# Mutating a nanobody against a MerR family regulator

The target is a MerR family transcriptional regulator from *Nonomuraea muscovyensis*, possibly a single domain of it. The site is a mostly helical, hydrophobic surface with a few polar and charged residues.

Target sequence: MEQVADQLGTATEIARALHGLCANLTPAMIRGYAHRGHMVNRGHDKTGRPLYRVGDVLDLLIEKIAG

Starting nanobody (VHH): QVQLQESGGGLEQPGGSLRLSCATSGVISSFNLVGWYRQAPGKQRELVATFISGVGIHYADFVEGRFTISRDNAKNTVYLQMNGLRPEDTAVYYCHAYDNGGGYGPPENYWGQGTQVTVSS

Predicted complex (target, then binder):
């Protein structure tokens, strides 16, 4: 339960879940990270939207915050 | 101005354990991130473990279940229980807190002075 890193979500779901940490994080930024090869999609939901690993987004975001 | 003070570092043998403590002058439940980073000589500082307000706990992949972050809100103290220590865990461990300002001010990062952990090879 305490391990959020392995959870999957769409770009929109992750941006909303991480809003308190980074209000400026948008779904477009998350999709952009994947497009530029900074992370990979981890499958698709039932409507065909890409899923991303929360931990991959967190790693990038925390590096920006603490770097 | 938030102050962070680490303690509990030391010298251990491989497979050994240490418990790090970080006393904070702020309310730890109010930080957006509060946790631990480490920096080995010649390497970049890297996340070990952090609480993320409203989300949960995040560990770096290299932790591999060996370390456990915890906190005591009444004492404003964050802990890192380190088990199964390996020589590659040798580093200075820093307590870190991040306050995004919540619309009231600029984002702030706070760092402790660090505590040395050395695991003999």
């Amino acid at each position: 339960m305490e391990q959020v890193a392995d959870q999957l979500g769409t770009a929109t779901e992750i941006a909303r879940a991480l809003h308190g940490l980074c209000a400026n994080l948008t779904p477009a930024m998350i999709r952009g990270y994947a497009h530029r090869g900074h992370m990979v999609n981890r499958g698709h939901d039932k409507t065909g939207r890409p899923l991303y690993r929360v931990g991959d987004v967190l790693d990038l975001l925390i590096e920006k915050i603490a770097g | 101005q938030v102050q962070l003070q680490e303690s509990g570092g030391g010298l251990e043998q491989p497979g050994g354990s240490l418990r790090l403590s970080c006393a904070t002058s702020g309310v730890i439940s109010s930080f957006n991130l509060v946790g631990w980073y480490r920096q080995a000589p010649g390497k970049q500082r890297e996340l070990v473990a952090t609480f993320i307000s409203g989300v949960g706990i995040h560990y770096a992949d290299f932790v591999e279940g060996r370390f456990t972050i915890s906190r005591d809100n009444a004492k404003n103290t964050v802990y890192l229980q380190m088990n199964g220590l390996r020589p590659e865990d040798t580093a200075v461990y820093y307590c870190h807190a991040y306050d995004n300002g919540g619309g009231y001010g600029p984002p702030e990062n706070y760092w402790g002075q660090g505590t040395q952990v050395t695991v003999s090879s």

All structures here are computed rather than measured, so read every effect on binding as a prediction. Numbering runs sequentially along each chain, not by an antibody scheme.

At the start, binder L33, I52 and Y98 surround target L21, while binder L47, V55 and H58 rest against target I62, V4 and L58 respectively. Mutations are always in the binder, and each design is compared with its parent, the best design so far.

## Y59N

Our model suggests that Y59N leaves recognition of the target about the same. In CDR2, the tyrosine has no steady contact and the asparagine only grazes target Q3, so little is traded. The parent stays.

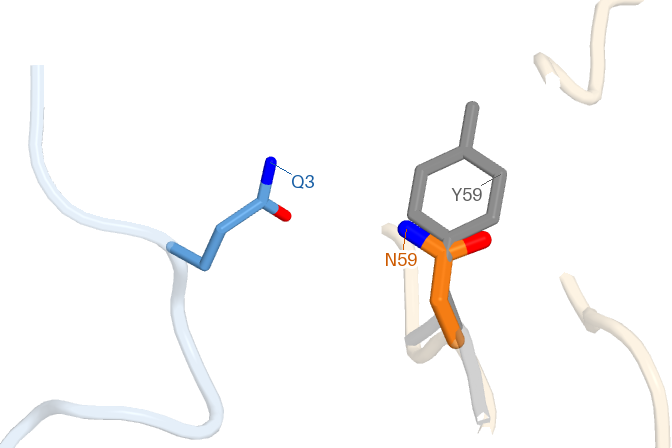
Y59N beside target Q3, with the old side chain gray, the new one orange and the target's residues blue. These views use one predicted model apiece and draw its polar contacts as dashes; the text follows the consensus of the predictions, so the two can differ.

## Y59Q and N109I

Carrying Y59Q and N109I, the binder is expected to attach less firmly. Binder Y59 has no steady contact to lose, but N109 in CDR3 hydrogen-bonds to the backbone of target I65, which an isoleucine side chain cannot do. That is a plausible cause, though the mutations come together and the variant has no reliable pose. Neither is kept.

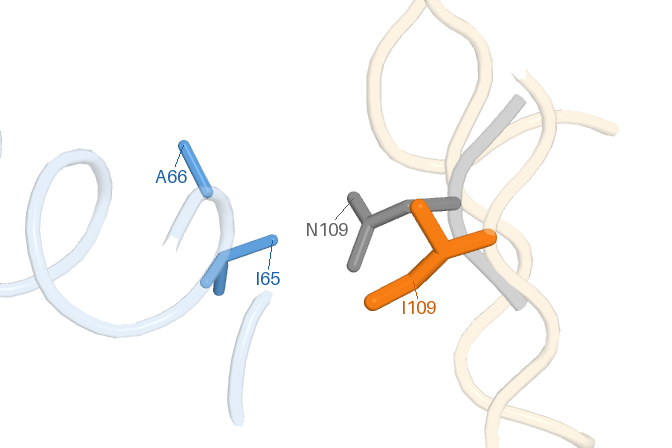
N109I with target I65 and A66.

## N109F

When introduced into this binder, N109F greatly impairs predicted binding. The complex cannot be modeled confidently. Phenylalanine gives up the hydrogen bond to target I65 and adds bulk, suggesting that this spot suits a small polar side chain. N109 stays in the binder.

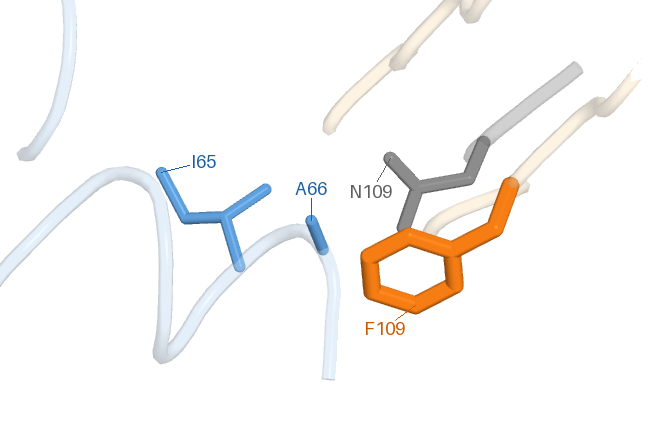
N109F with target I65 and A66.

## H58R

Our model suggests that H58R has little effect on recognition. The CDR2 histidine lies against target L58 and hydrogen-bonds to target D59. Arginine forms a salt bridge with that aspartate, but brings its positive charge near target R53, and binder L47 loses target I62. Gains and costs may cancel, and the parent stays.

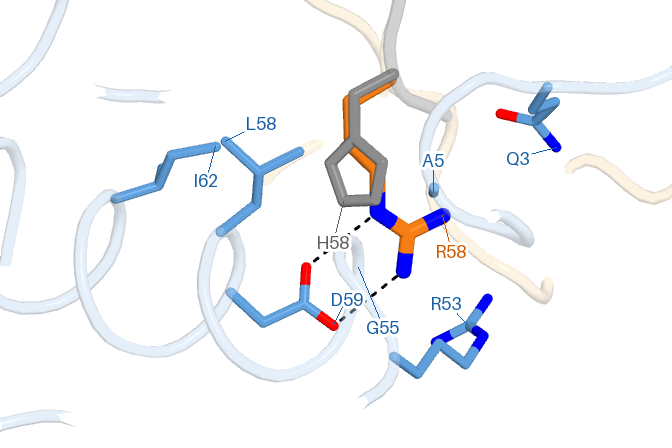
H58R among target R53, L58, D59 and I62.

## Y98R

Carrying Y98R, the binder is predicted to attach less firmly. The CDR3 tyrosine covers target L21 and I65, whereas the arginine variant finds no dependable pose. A flexible, charged side chain is probably a poor substitute for a ring on this hydrophobic patch. The mutation is dropped.

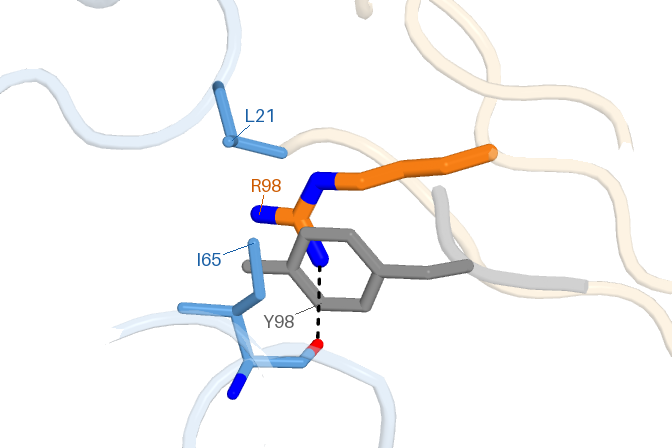
Y98R with target L21 and I65.

## H58Y

Introducing H58Y improves predicted binding. Tyrosine keeps histidine's contact with target L58 and its hydrogen bond to target D59, and also reaches target A5, G55 and I62. Nearby, backbone hydrogen bonds appear from binder I57 to target V4 and from binder Y59 to target Q3. The larger ring seems to fill more of the surface while still satisfying the aspartate. This design becomes the parent.

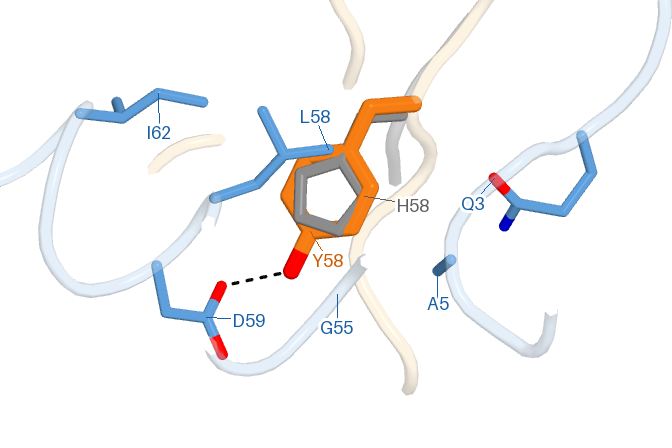
H58Y among target A5, G55, L58, D59 and I62.

## N32P and I52V

Our model suggests that N32P with I52V enhances recognition. In CDR1, position 32 trades a hydrogen bond to the backbone of target G20 for proline packing against target L21. In CDR2, the shorter V52 lets go of target L21 but holds target L58, and binder V55 gains target A17. Proline may also steady its loop, but this design cannot apportion the credit. Both mutations carry forward.

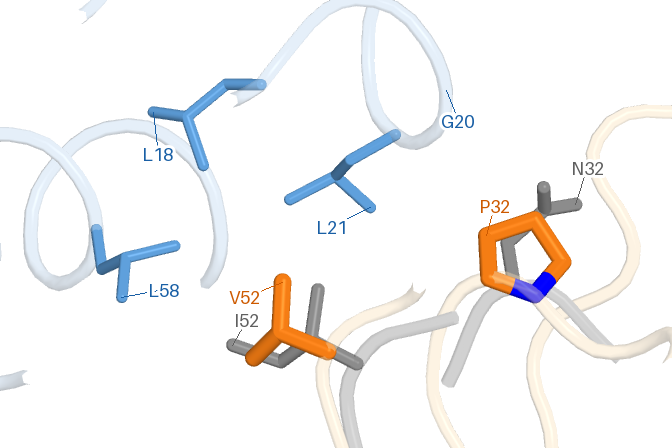
N32P and I52V with target L18, G20, L21 and L58.

## L33S and N100L

Carrying L33S and N100L, the binder is expected to attach far less firmly. In the parent, L33 in CDR1 contacts target L21 and I65, and N100 in CDR3 hydrogen-bonds to the backbone of target G20. Serine removes hydrophobic bulk and leucine removes the bonding amide, so either could explain why no convincing pose emerges. Both are discarded.

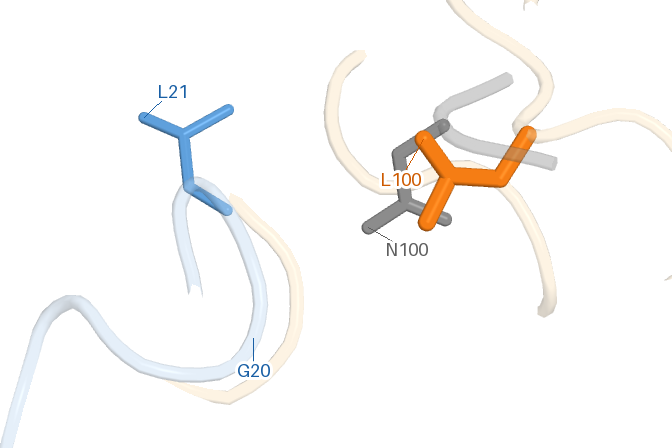
N100L laid onto the parent's pose, with target G20 and L21.

## L33V

When introduced alone, L33V severely impairs predicted binding. The variant cannot be placed reliably. Valine is still hydrophobic, but it is shorter and branches nearer the backbone, so it probably cannot span target L21 and I65 as leucine does. The parent stays.

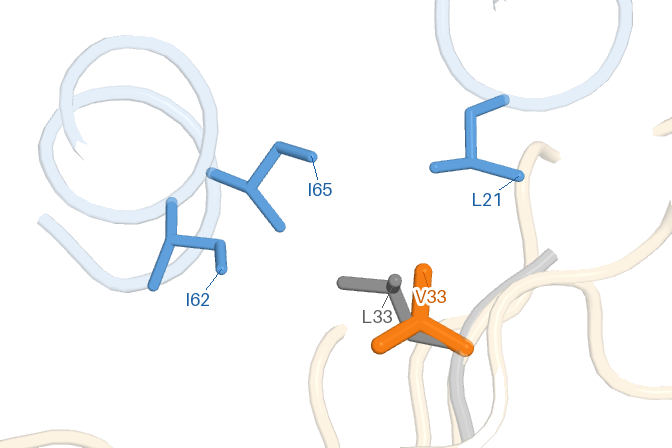
L33V with target L21, I62 and I65.

## P32G

Our model suggests that P32G hinders recognition. Proline sits against target L21, which glycine hardly reaches. Binder V52 regains that leucine, while binder V55 loses target A17. Reduced packing and a looser loop are both plausible costs, and the proline is retained.

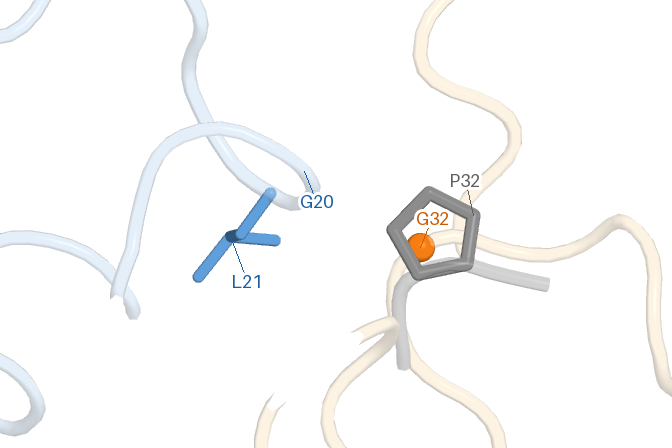
P32G with target G20 and L21.

## I57G

Carrying I57G, the binder is predicted to attach about as firmly. The CDR2 isoleucine touches target M1 and shares a backbone hydrogen bond with target V4; glycine merely brushes target Q3. Binder Y37 and V55 also lose contacts, but binder L33, V52 and S53 gain target I62, L21 and G20 respectively, which may compensate. The parent stays.

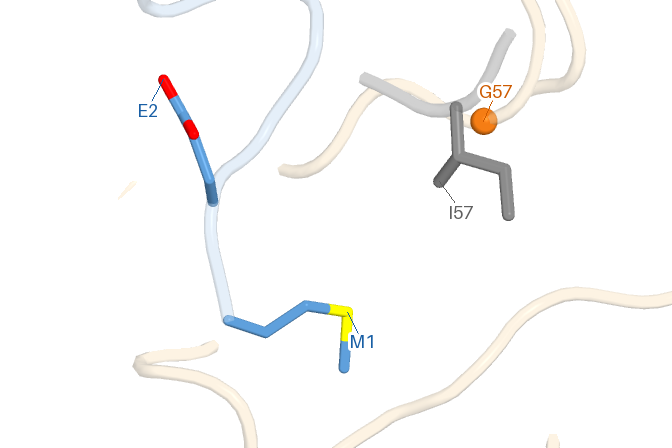
I57G with target M1 and E2.

## Y59Q

Introducing Y59Q has essentially no effect on predicted binding. In this parent, Y59 lies against target Q3 and makes a backbone hydrogen bond to it. Glutamine holds no steady contact, while binder L33 picks up target I62. The link to target Q3 appears dispensable, but the mutation is not kept.

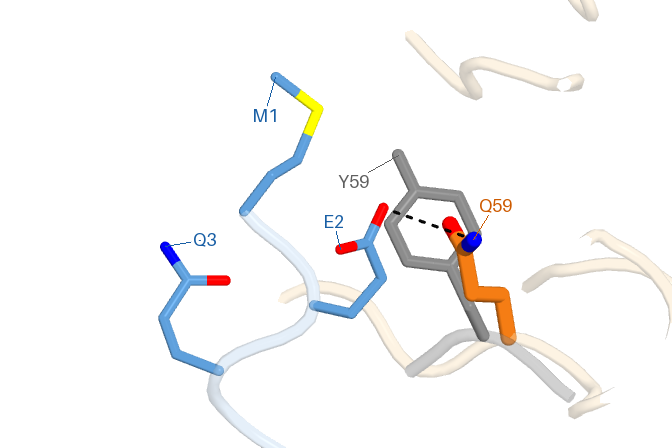
Y59Q with target M1, E2 and Q3.

## Y59K

Our model suggests that Y59K leaves recognition largely unchanged. Lysine only skims target Q3, where tyrosine packs and bonds, and binder I57 loses its backbone bond to target V4. These links to the target's N-terminus seem to count for little. The parent stays.

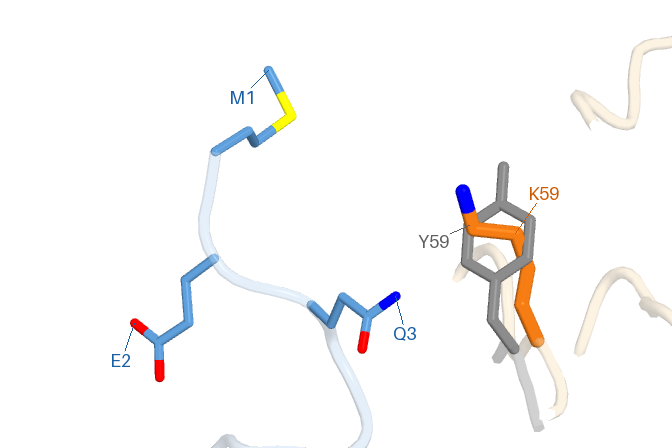
Y59K with target M1, E2 and Q3.

## V52Y and H96F

Carrying V52Y and H96F, the binder is expected to attach much less firmly. Binder V52 fits against target L58, and H96 in CDR3 scarcely meets target A66. The variant yields no trustworthy pose. A larger ring may crowd the interface or the binder itself, but either mutation could be responsible. Neither is kept.

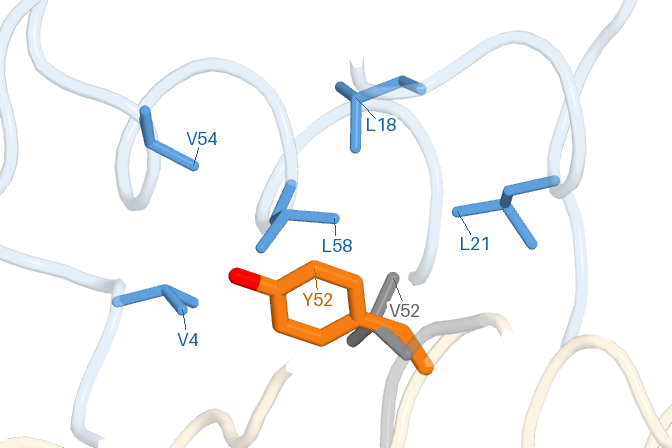
V52Y laid onto the parent's pose, with target V4, L18, L21, V54 and L58.

## I57P

When introduced into this binder, I57P improves predicted binding. Proline gives up isoleucine's links to target M1 and V4 and only grazes target Q3, to which binder Y59 loses its hydrogen bond. Meanwhile binder L33 gains target I62, binder S53 gains target G20, and binder V55 shifts from target A17 and L18 to target L58.

Glycine here produces some of the same changes without benefit, so contacts explain the result only partly. Proline's rigidity may hold CDR2 in a favorable shape. This design becomes the parent.

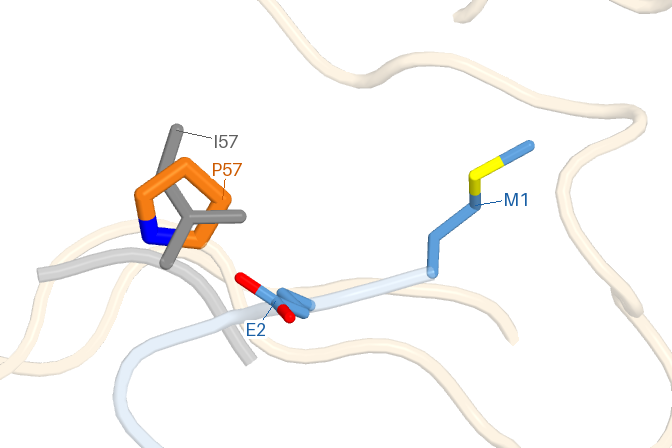
I57P with target M1 and E2.

## L33I and Y58H

Our model suggests that L33I with Y58H strongly hinders recognition. Binder I33 keeps target L21 and I65 but misses target I62. Binder H58 keeps target L58 and D59 but gives up target A5, G55 and I62. The reversion undoes an earlier gain, and isoleucine, branched like valine, may add to the cost. Both are dropped.

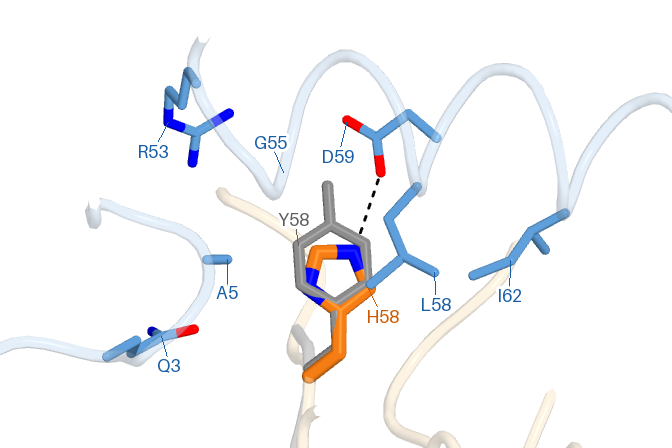
Y58H among target A5, G55, L58, D59 and I62.

## V34L

Carrying V34L, the binder is predicted to attach with roughly equal firmness. Neither side chain at this CDR1 position makes steady contact with the target, which fits the neutral result. The parent stays.

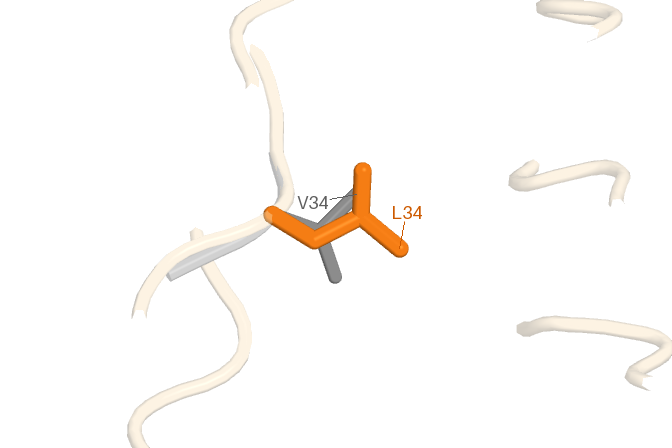
V34L, with no target residue close enough to be drawn.

## P32T

Introducing P32T impairs predicted binding. Threonine still meets target L21, as binder V52 now does too, but binder L33, S53 and V55 lose target I62, G20 and L58 respectively. Together with P32G, this suggests that proline's backbone constraint matters beyond its direct contact. The proline is retained.

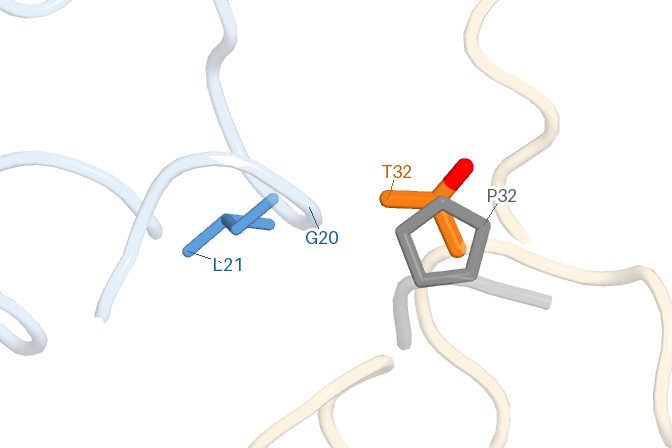
P32T with target G20 and L21.

## The design with N32P, I52V, I57P and H58Y

The best design carries these four mutations. It is predicted to bind far better than the starting nanobody, with moderate confidence in the modeled interface.

Final sequence: QVQLQESGGGLEQPGGSLRLSCATSGVISSFPLVGWYRQAPGKQRELVATFVSGVGPYYADFVEGRFTISRDNAKNTVYLQMNGLRPEDTAVYYCHAYDNGGGYGPPENYWGQGTQVTVSS

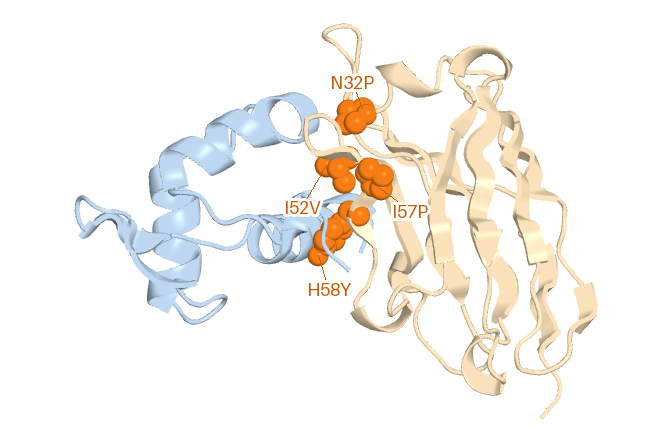
The whole final complex, with the target pale blue, the binder pale orange and the side chains that differ from the start as orange spheres.

## What this target wants from a binder

The predictions favor closely fitted hydrophobic cover over target L21, L58, I62 and I65. On the binder, that means leucine at 33, tyrosine at 98, and at 58 a tyrosine that packs broadly while hydrogen-bonding to target D59. They also favor prolines at 32 and 57, probably for loop shape. The best design has a compact valine at 52 and keeps asparagines at 100 and 109 to bond with the target's backbone.

The substitutions tried alone at binder 34 and 59 make little difference, as does arginine in place of histidine at 58. The predictions argue against shortening binder L33, putting arginine at 98, replacing P32, or placing a bulky hydrophobic residue at 109. Paired mutations add more tentative warnings against isoleucine at 33, leucine at 100 and larger rings at 52 or 96.